Q: What is the target?

A: A bacterial VOC domain-containing protein, possibly just one domain of it.

Q: The binder is a nanobody, and both chains are numbered sequentially, with no antibody scheme.

Target: MSLKFSPGKNIAIKVPNHEFEQTVAFYADILGLTRLSLQDVDAVDSVAFEFGDKNLWIDAVDNLSQAEVWLEIATNSIEEAANYLEQKGVSRRDKIEPLPSGLKGFWISSPTNIIHLIHEEPVSR

Starting binder: QVQLQESGGGLVQAGGSLRLSCAASGNFDISYLIGWYRQAPGKEREFVAAIRLLGSPIYADSVKGRFTISRDNAKNTVYLQMNSLKPEDTAVYYCASIDDGYWGQGTQVTVSS

In silico complex, binder last:
């Protein structure tokens, strides 16, 4: 079985709290993107938009000084992916956020310090 | 087509706990946003909680600190642990694949005073 990587479904833009409302308004009101059809939330800190076949999240985060983008990569073998990325010298960022219970995954930084979640699931063709 | 089946509802006294389960079958993708909604008689359906990959789980203000959403990828199952239950938590609870707009059939939770 050859190791594969594919783009995940989610993109998250983490923003400082004071930038949250204007960022949501930019995507919702100025660009006219559609919020996820079932997201009927009073969650004051997160909004998701339809973004092609992906979800674009805007998340307000405490103590963040400037916006960050977090990306998602799926792999068919988390153990092989971890070994491969380690051999390539890729930096792990496992303290950035706890993973959901039972998720096989880990966090990395790209060379430009963009956070990526690497997670295991069957790769779509 | 993901198919969602809730279980774990029932009658419980105020202050008690229940754990709801949402079993997913079909083309379940871990990166999809899975969540719980609830609807009391005569009221609009309301958001309860959702679990996602690129951020902390999301909770409605009314359940923060009392409810915890989690998942077990080996079982393709999402859980809602409900603690410190109140009579106002009484509702039919629905699991949803929020990205796709698919719903389960619902499970009744009744909290007696």
């Amino acid at each position: 079985m050859s190791l594969k990587f594919s783009p995940g479904k989610n993109i998250a833009i983490k923003v400082p709290n004071h930038e949250f409302e204007q960022t949501v308004a930019f995507y919702a009101d100025i660009l006219g993107l559609t919020r996820l059809s079932l997201q009927d939330v009073d969650a004051v800190d997160s909004v998701a938009f339809e973004f092609g076949d992906k979800n674009l999240w805007i998340d307000a985060v405490d103590n963040l000084s400037q916006a960050e983008v977090w990306l998602e990569i799926a792999t068919n073998s988390i153990e092989e992916a971890a070994n491969y990325l380690e051999q390539k010298g890729v930096s792990r960022r496992d303290k950035i956020e706890p993973l959901p219970s039972g998720l096989k995954g880990f966090w990395i930084s790209s060379p430009t310090n963009i956070i990526h979640l690497i997670h295991e699931e069957p790769v779509s063709r | 087509q993901v198919q969602l089946q809730e279980s774990g509802g029932g009658l419980v006294q105020a202050g008690g706990s229940l754990r709801l389960s949402c079993a997913a079958s079909g083309n379940f993708d871990i990166s999809y946003l899975i969540g719980w909604y609830r609807q009391a008689p005569g009221k609009e359906r309301e958001f309860v909680a959702a679990i996602r990959l690129l951020g902390s789980p999301i909770y409605a203000d009314s359940v923060k600190g009392r409810f915890t959403i989690s998942r077990d990828n080996a079982k393709n199952t999402v859980y809602l642990q409900m603690n410190s239950l109140k009579p106002e938590d009484t509702a039919v609870y629905y699991c949803a694949s929020i990205d796709d707009g698919y719903w389960g059939q619902g499970t009744q939770v009744t909290v007696s005073s």

What is the site like?

A: Target strands carry W57, W70 and L117 alongside charged K14, D59 and E72, with nearby loops around L38 and E97. All structures and binding effects here come from computational prediction, not laboratory measurement.

Q: What happens to affinity with G55Q/S97M/I98V?

A: Predicted affinity falls steeply. In the starting design, G55 in CDR2 makes a backbone hydrogen bond to target E97, while in CDR3 I98 rests against target L38 and S97 has no lasting partner. The mutant cannot be placed reliably, so the cause is unclear.

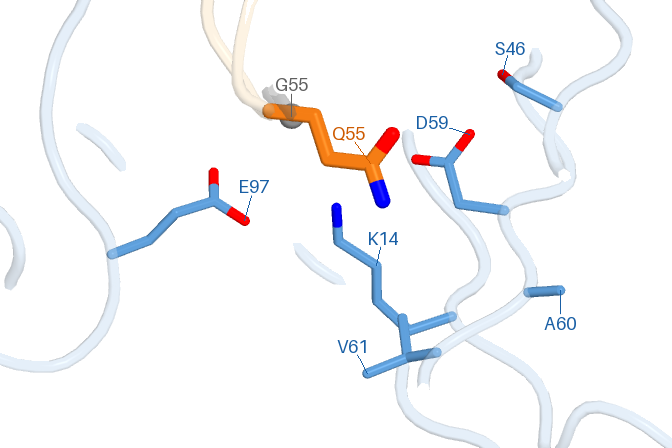
G55Q near target K14, D59 and E97, with the old side chain gray, the new one orange and target residues blue. Only one of the repeated predictions is pictured each time, with dashes for its possible hydrogen bonds; only those that persist from model to model count as bonds in the text.

Q: Does L33Y/D99S strengthen the binder's hold?

A: Yes, predicted binding strengthens, and this becomes the current lead. In CDR1, L33 touches only target W57; tyrosine also reaches target A43 and S46 and hydrogen-bonds to the V44 backbone. S99 gives up aspartate's salt bridge to target K9 and hydrogen bond to N55. The binder resettles, bringing its Y32 against target N10 and W57, with a hydrogen bond to D59. Tyrosine's reach plausibly helps, though neither replacement is tested alone.

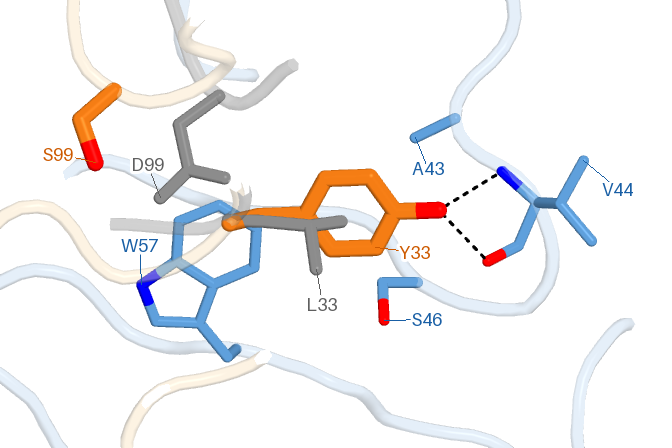
L33Y/D99S by target A43, V44, S46 and W57, with the old binder overlaid on the new pose.

Q: Is complex formation favoured or disfavoured by G55S/S56V/G101V?

A: Disfavoured, in the prediction. S55 hydrogen-bonds to target K14, which glycine only grazes, V56 keeps serine's backbone bond to target E97, and V101 in CDR3 finds target L38. But the binder moves and its Y32 loses target W57 and D59, which may outweigh those gains.

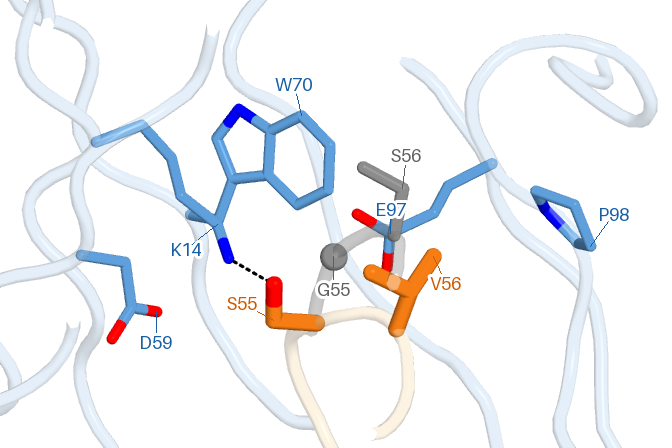
G55S/S56V near target K14, D59, W70 and E97.

Q: How is binding affected by I30F/G55A?

A: Very negatively, as modelled. Position 30 in CDR1 has no lasting partner before or after, and A55, like glycine, only skims target K14 and E97. Binder Y32 loses target N10, W57 and D59 as the binder moves, but the replaced residues' contacts don't explain why.

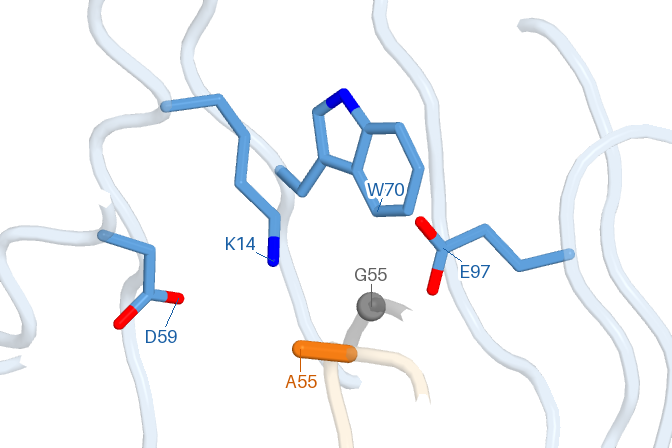
G55A near target K14, D59, W70 and E97.

Q: With Y32D/L53G/S99M, is binding tightened or loosened?

A: Loosened, by the look of the prediction. D32 abandons tyrosine's contacts and lies near target E121, where like charges probably repel. G53 in CDR2 lacks the side chain that leucine sets against target L117. M99 trades a faint touch on target W57 for L36 and N55, while binder Y33 slips off target A43, V44 and S46.

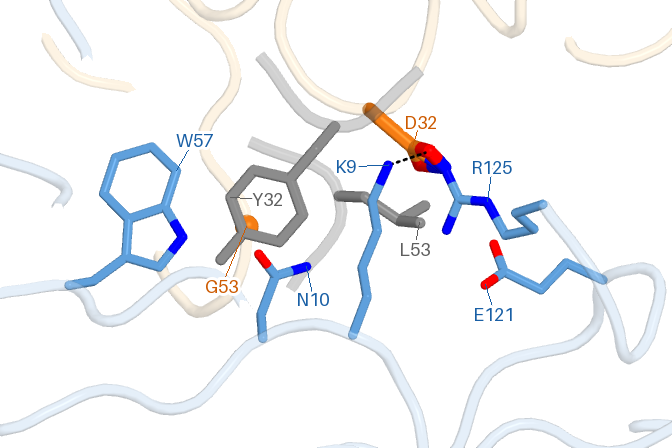
Y32D/L53G near target N10, W57 and E121, with the old binder overlaid on the new pose.

Q: Does Y32H/I98F/G101Y give better affinity than the current lead has?

A: No, much poorer predicted affinity. H32 keeps none of tyrosine's contacts. F98 leaves target L38 and A43 for A48 and W57, and Y101 gains target S37. These new aromatic contacts apparently cannot make up for a rearrangement that also pulls binder Y33 from the target's V44 loop.

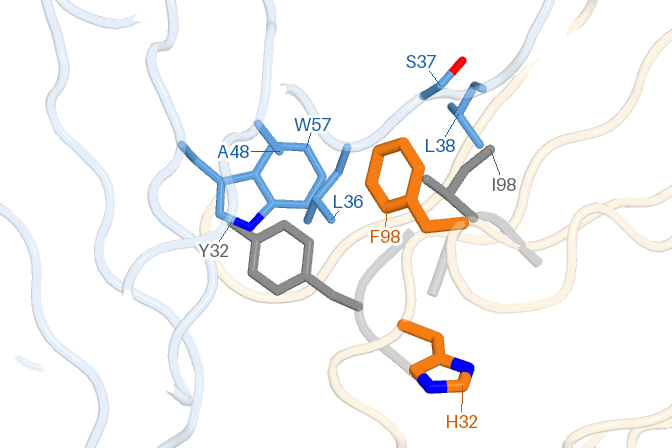
I98F/Y32H near target S37, L38, A48 and W57, with the old binder overlaid on the new pose.

Q: What does L54R/P57Y/I98F do to affinity?

A: Computed affinity drops sharply, and no dependable binding geometry emerges. L54 in CDR2 normally nestles among target A12, W70, W107 and L117, I98 meets target L38 and A43, and P57 has no lasting partner. Arginine's charge probably suits that greasy pocket poorly, though the other replacements may contribute.

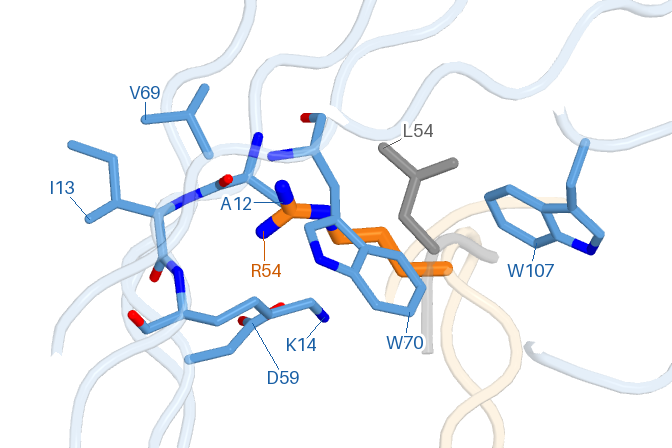
L54R near target A12, K14, W70 and W107, with the mutant overlaid on the earlier pose.

Q: Does Y32G/Y33L strengthen binding?

A: No, predicted binding gets far weaker. G32 loses tyrosine's contacts, and L33 retains only target W57. The binder shifts, its framework Y37 releasing the target D42 backbone while its F47 and I58 leave target V44. The paired tyrosines seem to support an arrangement extending well beyond CDR1.

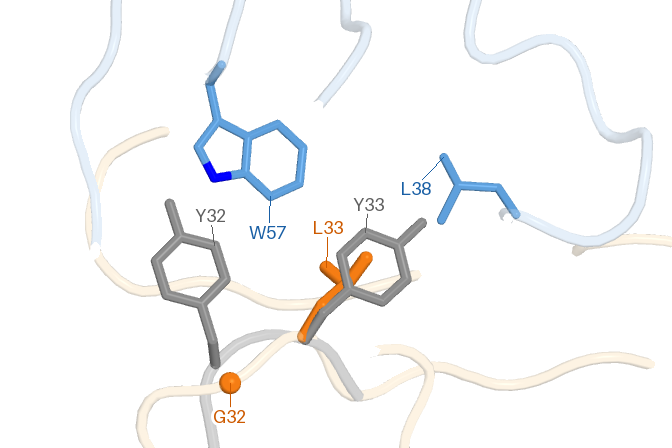
Y33L/Y32G near target L38 and W57, with the old binder overlaid on the new pose.

Q: Does I30W/Y32L favour complex formation?

A: Formation is predicted to be disfavoured. W30 reaches target G102, L103 and P122, where isoleucine has no lasting contact. But L32 holds none of tyrosine's partners, and binder Y33 loses target A43, V44 and S46. Hydrophobicity alone seems insufficient at position 32.

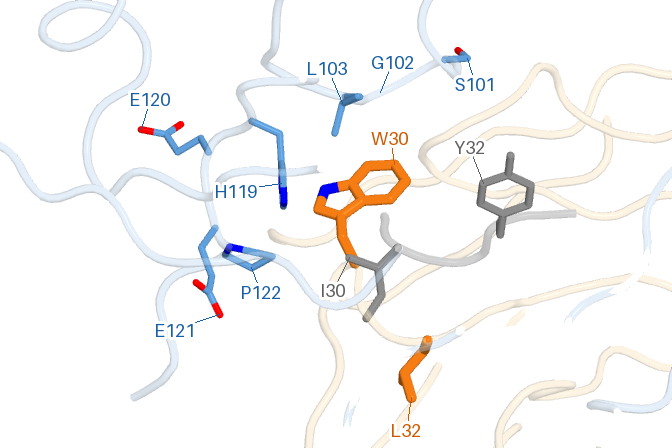
I30W/Y32L near target G102, L103 and P122.

Q: How does D29Q/L54M/G55A affect binding?

A: Positively, in the prediction, making this the current lead. M54 keeps leucine's contacts with target W70, W107 and L117 and its backbone bond to K14, exchanging A12 for N10, L71 and E72. Its longer, flexible chain may fill the pocket better. Position 29 in CDR1 stays clear of the target and A55 only brushes it, but the credit cannot be divided. G55A also occurs in the I30F mutant, so alanine there does not decide the outcome alone.

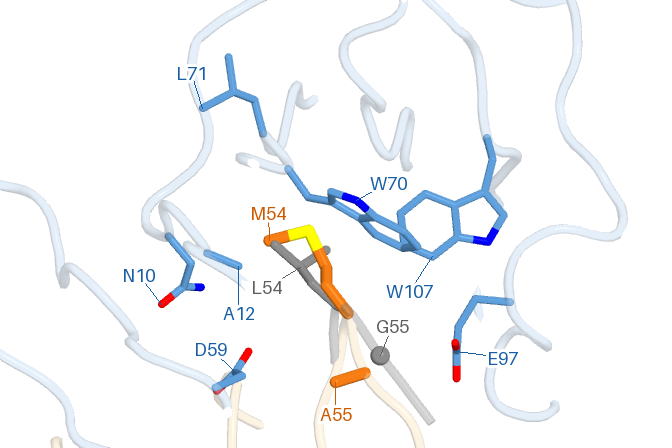
L54M/G55A near target N10, W70, L71, E97 and W107.

Q: Is binding tightened or loosened with Q29G/R52N/S56V?

A: Greatly loosened, as modelled, with no trustworthy placement. In the current lead, Q29 has no lasting partner, S56 bonds through its backbone to target E97, and R52 in CDR2 hydrogen-bonds to target S46 and the D45 and A60 backbones. Asparagine is probably too short to span those partners.

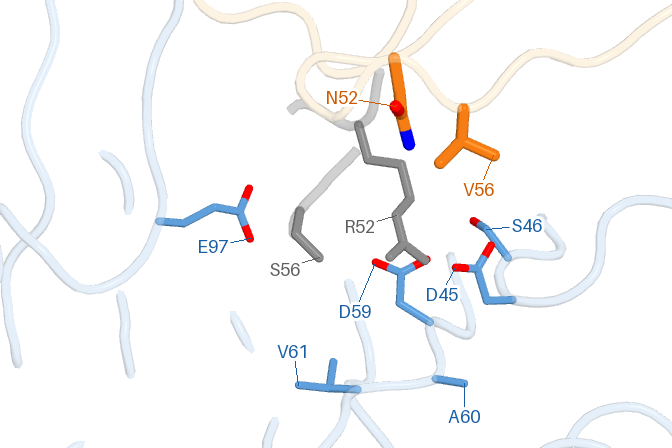
R52N/S56V near target D45, S46, A60 and E97.

Q: Does Y33L/R52V/A55F improve on the current lead's affinity?

A: No, expected affinity is far poorer, and the binder's position is unresolved. Leucine and valine cannot offer the side-chain hydrogen bonds that Y33 and R52 make around target V44 to S46. Phenylalanine may also crowd target K14, D59 and E97, which A55 just skims.

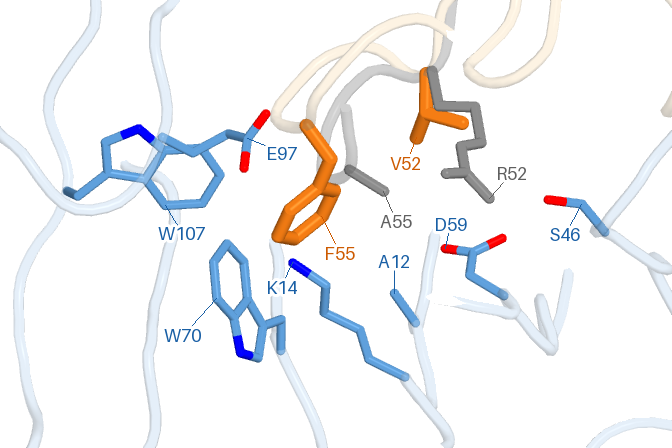
A55F/R52V near target K14, S46, D59 and E97, with the mutant overlaid on the earlier pose.

Q: What happens to affinity when Y32W/I98L/S99G is introduced?

A: Predicted affinity falls a long way. W32 meets target P100 and L103 instead of tyrosine's partners around D59. L98 keeps target L38 but loses A43, and G99 gives up target W57. Binder Y33, Y37 and R52 also lose hydrogen bonds to the target's loop backbone. A larger ring seems no substitute for tyrosine.

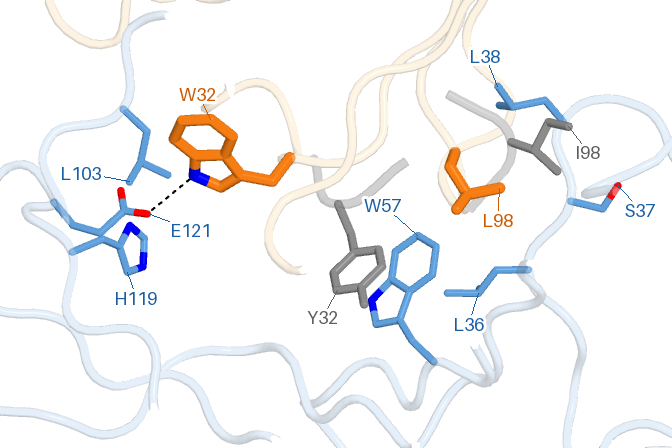
Y32W/I98L near target L38, W57 and L103.

Q: Does Y33W/S99Y/G101Y strengthen the hold on the target?

A: No, modelled binding gets much weaker. W33 keeps only target W57, losing the hydrogen bond to the V44 backbone. Y99 leaves target W57 for L36 and N55, hydrogen-bonding to the latter, and Y101 loses glycine's faint touch on target L38. The binder moves and its Y32 parts from target A12, W57 and D59, suggesting the added bulk fits poorly.

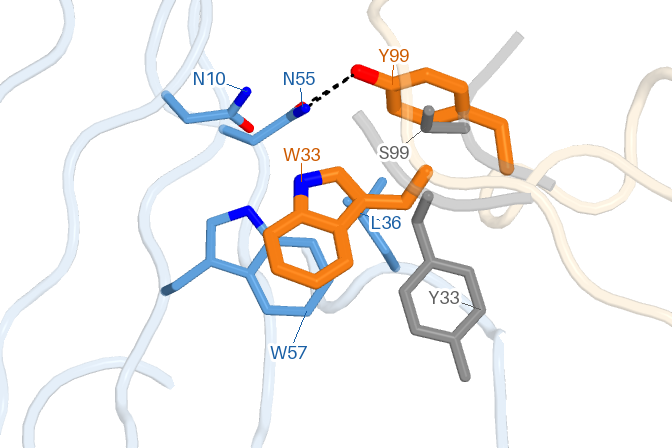
Y33W/S99Y near target L36, N55 and W57, with the old binder overlaid on the new pose.

Q: Is the complex favoured or disfavoured by Y32F/R52Q/L53Q?

A: Strongly disfavoured, according to the prediction, which finds no convincing arrangement. Phenylalanine lacks the hydroxyl that Y32 offers target D59, Q52 has less reach than arginine, and Q53 is polar where leucine meets target L117. Any of these could matter.

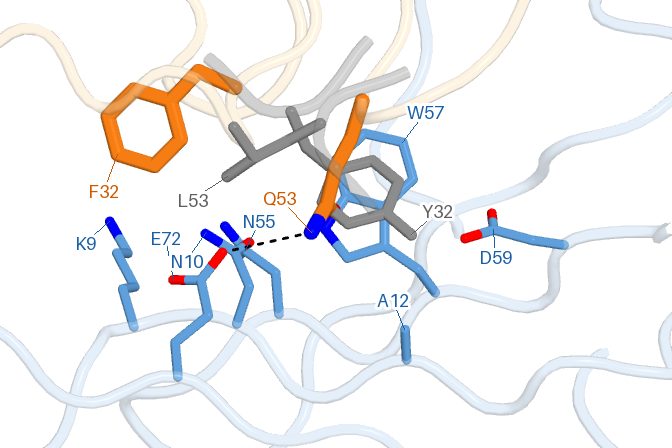
Y32F/L53Q near target N10, W57, D59 and E72.

Q: How is binding affected by Y32G/M54L?

A: Very negatively, as computed. L54 keeps target W107, L117 and the backbone bond to K14, exchanging W70 and L71 for I11 and A12. G32 loses all of tyrosine's contacts, and binder Y33 slides off target A43, V44 and S46. Since an earlier lead accommodates L54, the missing tyrosine is the likelier cause.

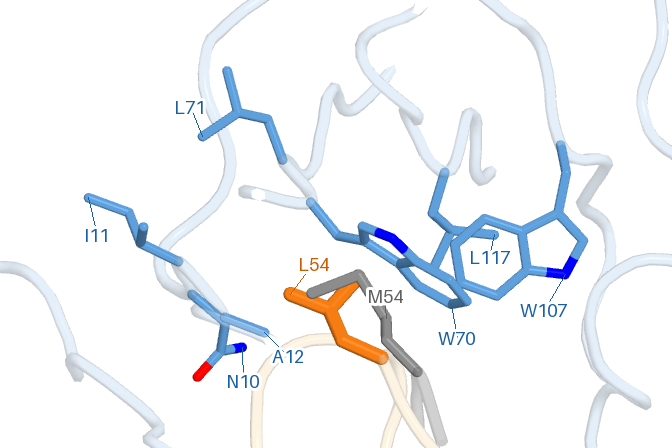
M54L near target A12, W70, L71, W107 and L117.

Q: Which design comes out best overall?

A: The one combining L33Y/D99S with D29Q/L54M/G55A. Its predicted binding is far better than the starting binder's, with moderate confidence in the interface.

Final binder: QVQLQESGGGLVQAGGSLRLSCAASGNFQISYYIGWYRQAPGKEREFVAAIRLMASPIYADSVKGRFTISRDNAKNTVYLQMNSLKPEDTAVYYCASISDGYWGQGTQVTVSS

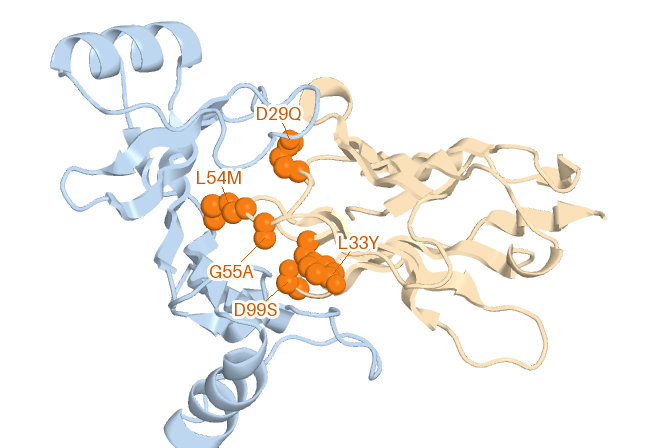
The final complex, with the target pale blue, the binder pale orange and side chains differing from the start as orange spheres.

Q: What does this target want from a binder?

A: The predictions favour tyrosines at binder positions 32 and 33, each pairing a ring against target W57 with a hydrogen bond, to target D59 and the V44 backbone respectively. They favour a long hydrogen-bond donor, arginine, at 52, leucine at 53 against target L117, and an uncharged, hydrophobic chain such as methionine at 54, beside target W70 and W107.

Both improving steps leave small residues at binder positions 55 and 99, and keep I98 against target L38. The framework contributes too: binder Y37, F47 and W103 meet the target loop from L38 to V44, while binder R71 and N73 form backbone hydrogen bonds with target S101.

The predictions argue against replacing either tyrosine, shortening R52, putting charge at 54 or crowding 55 and 99, though these replacements always come in combinations. Above all, they disfavour new contacts gained at the cost of the tyrosines' hold on the target.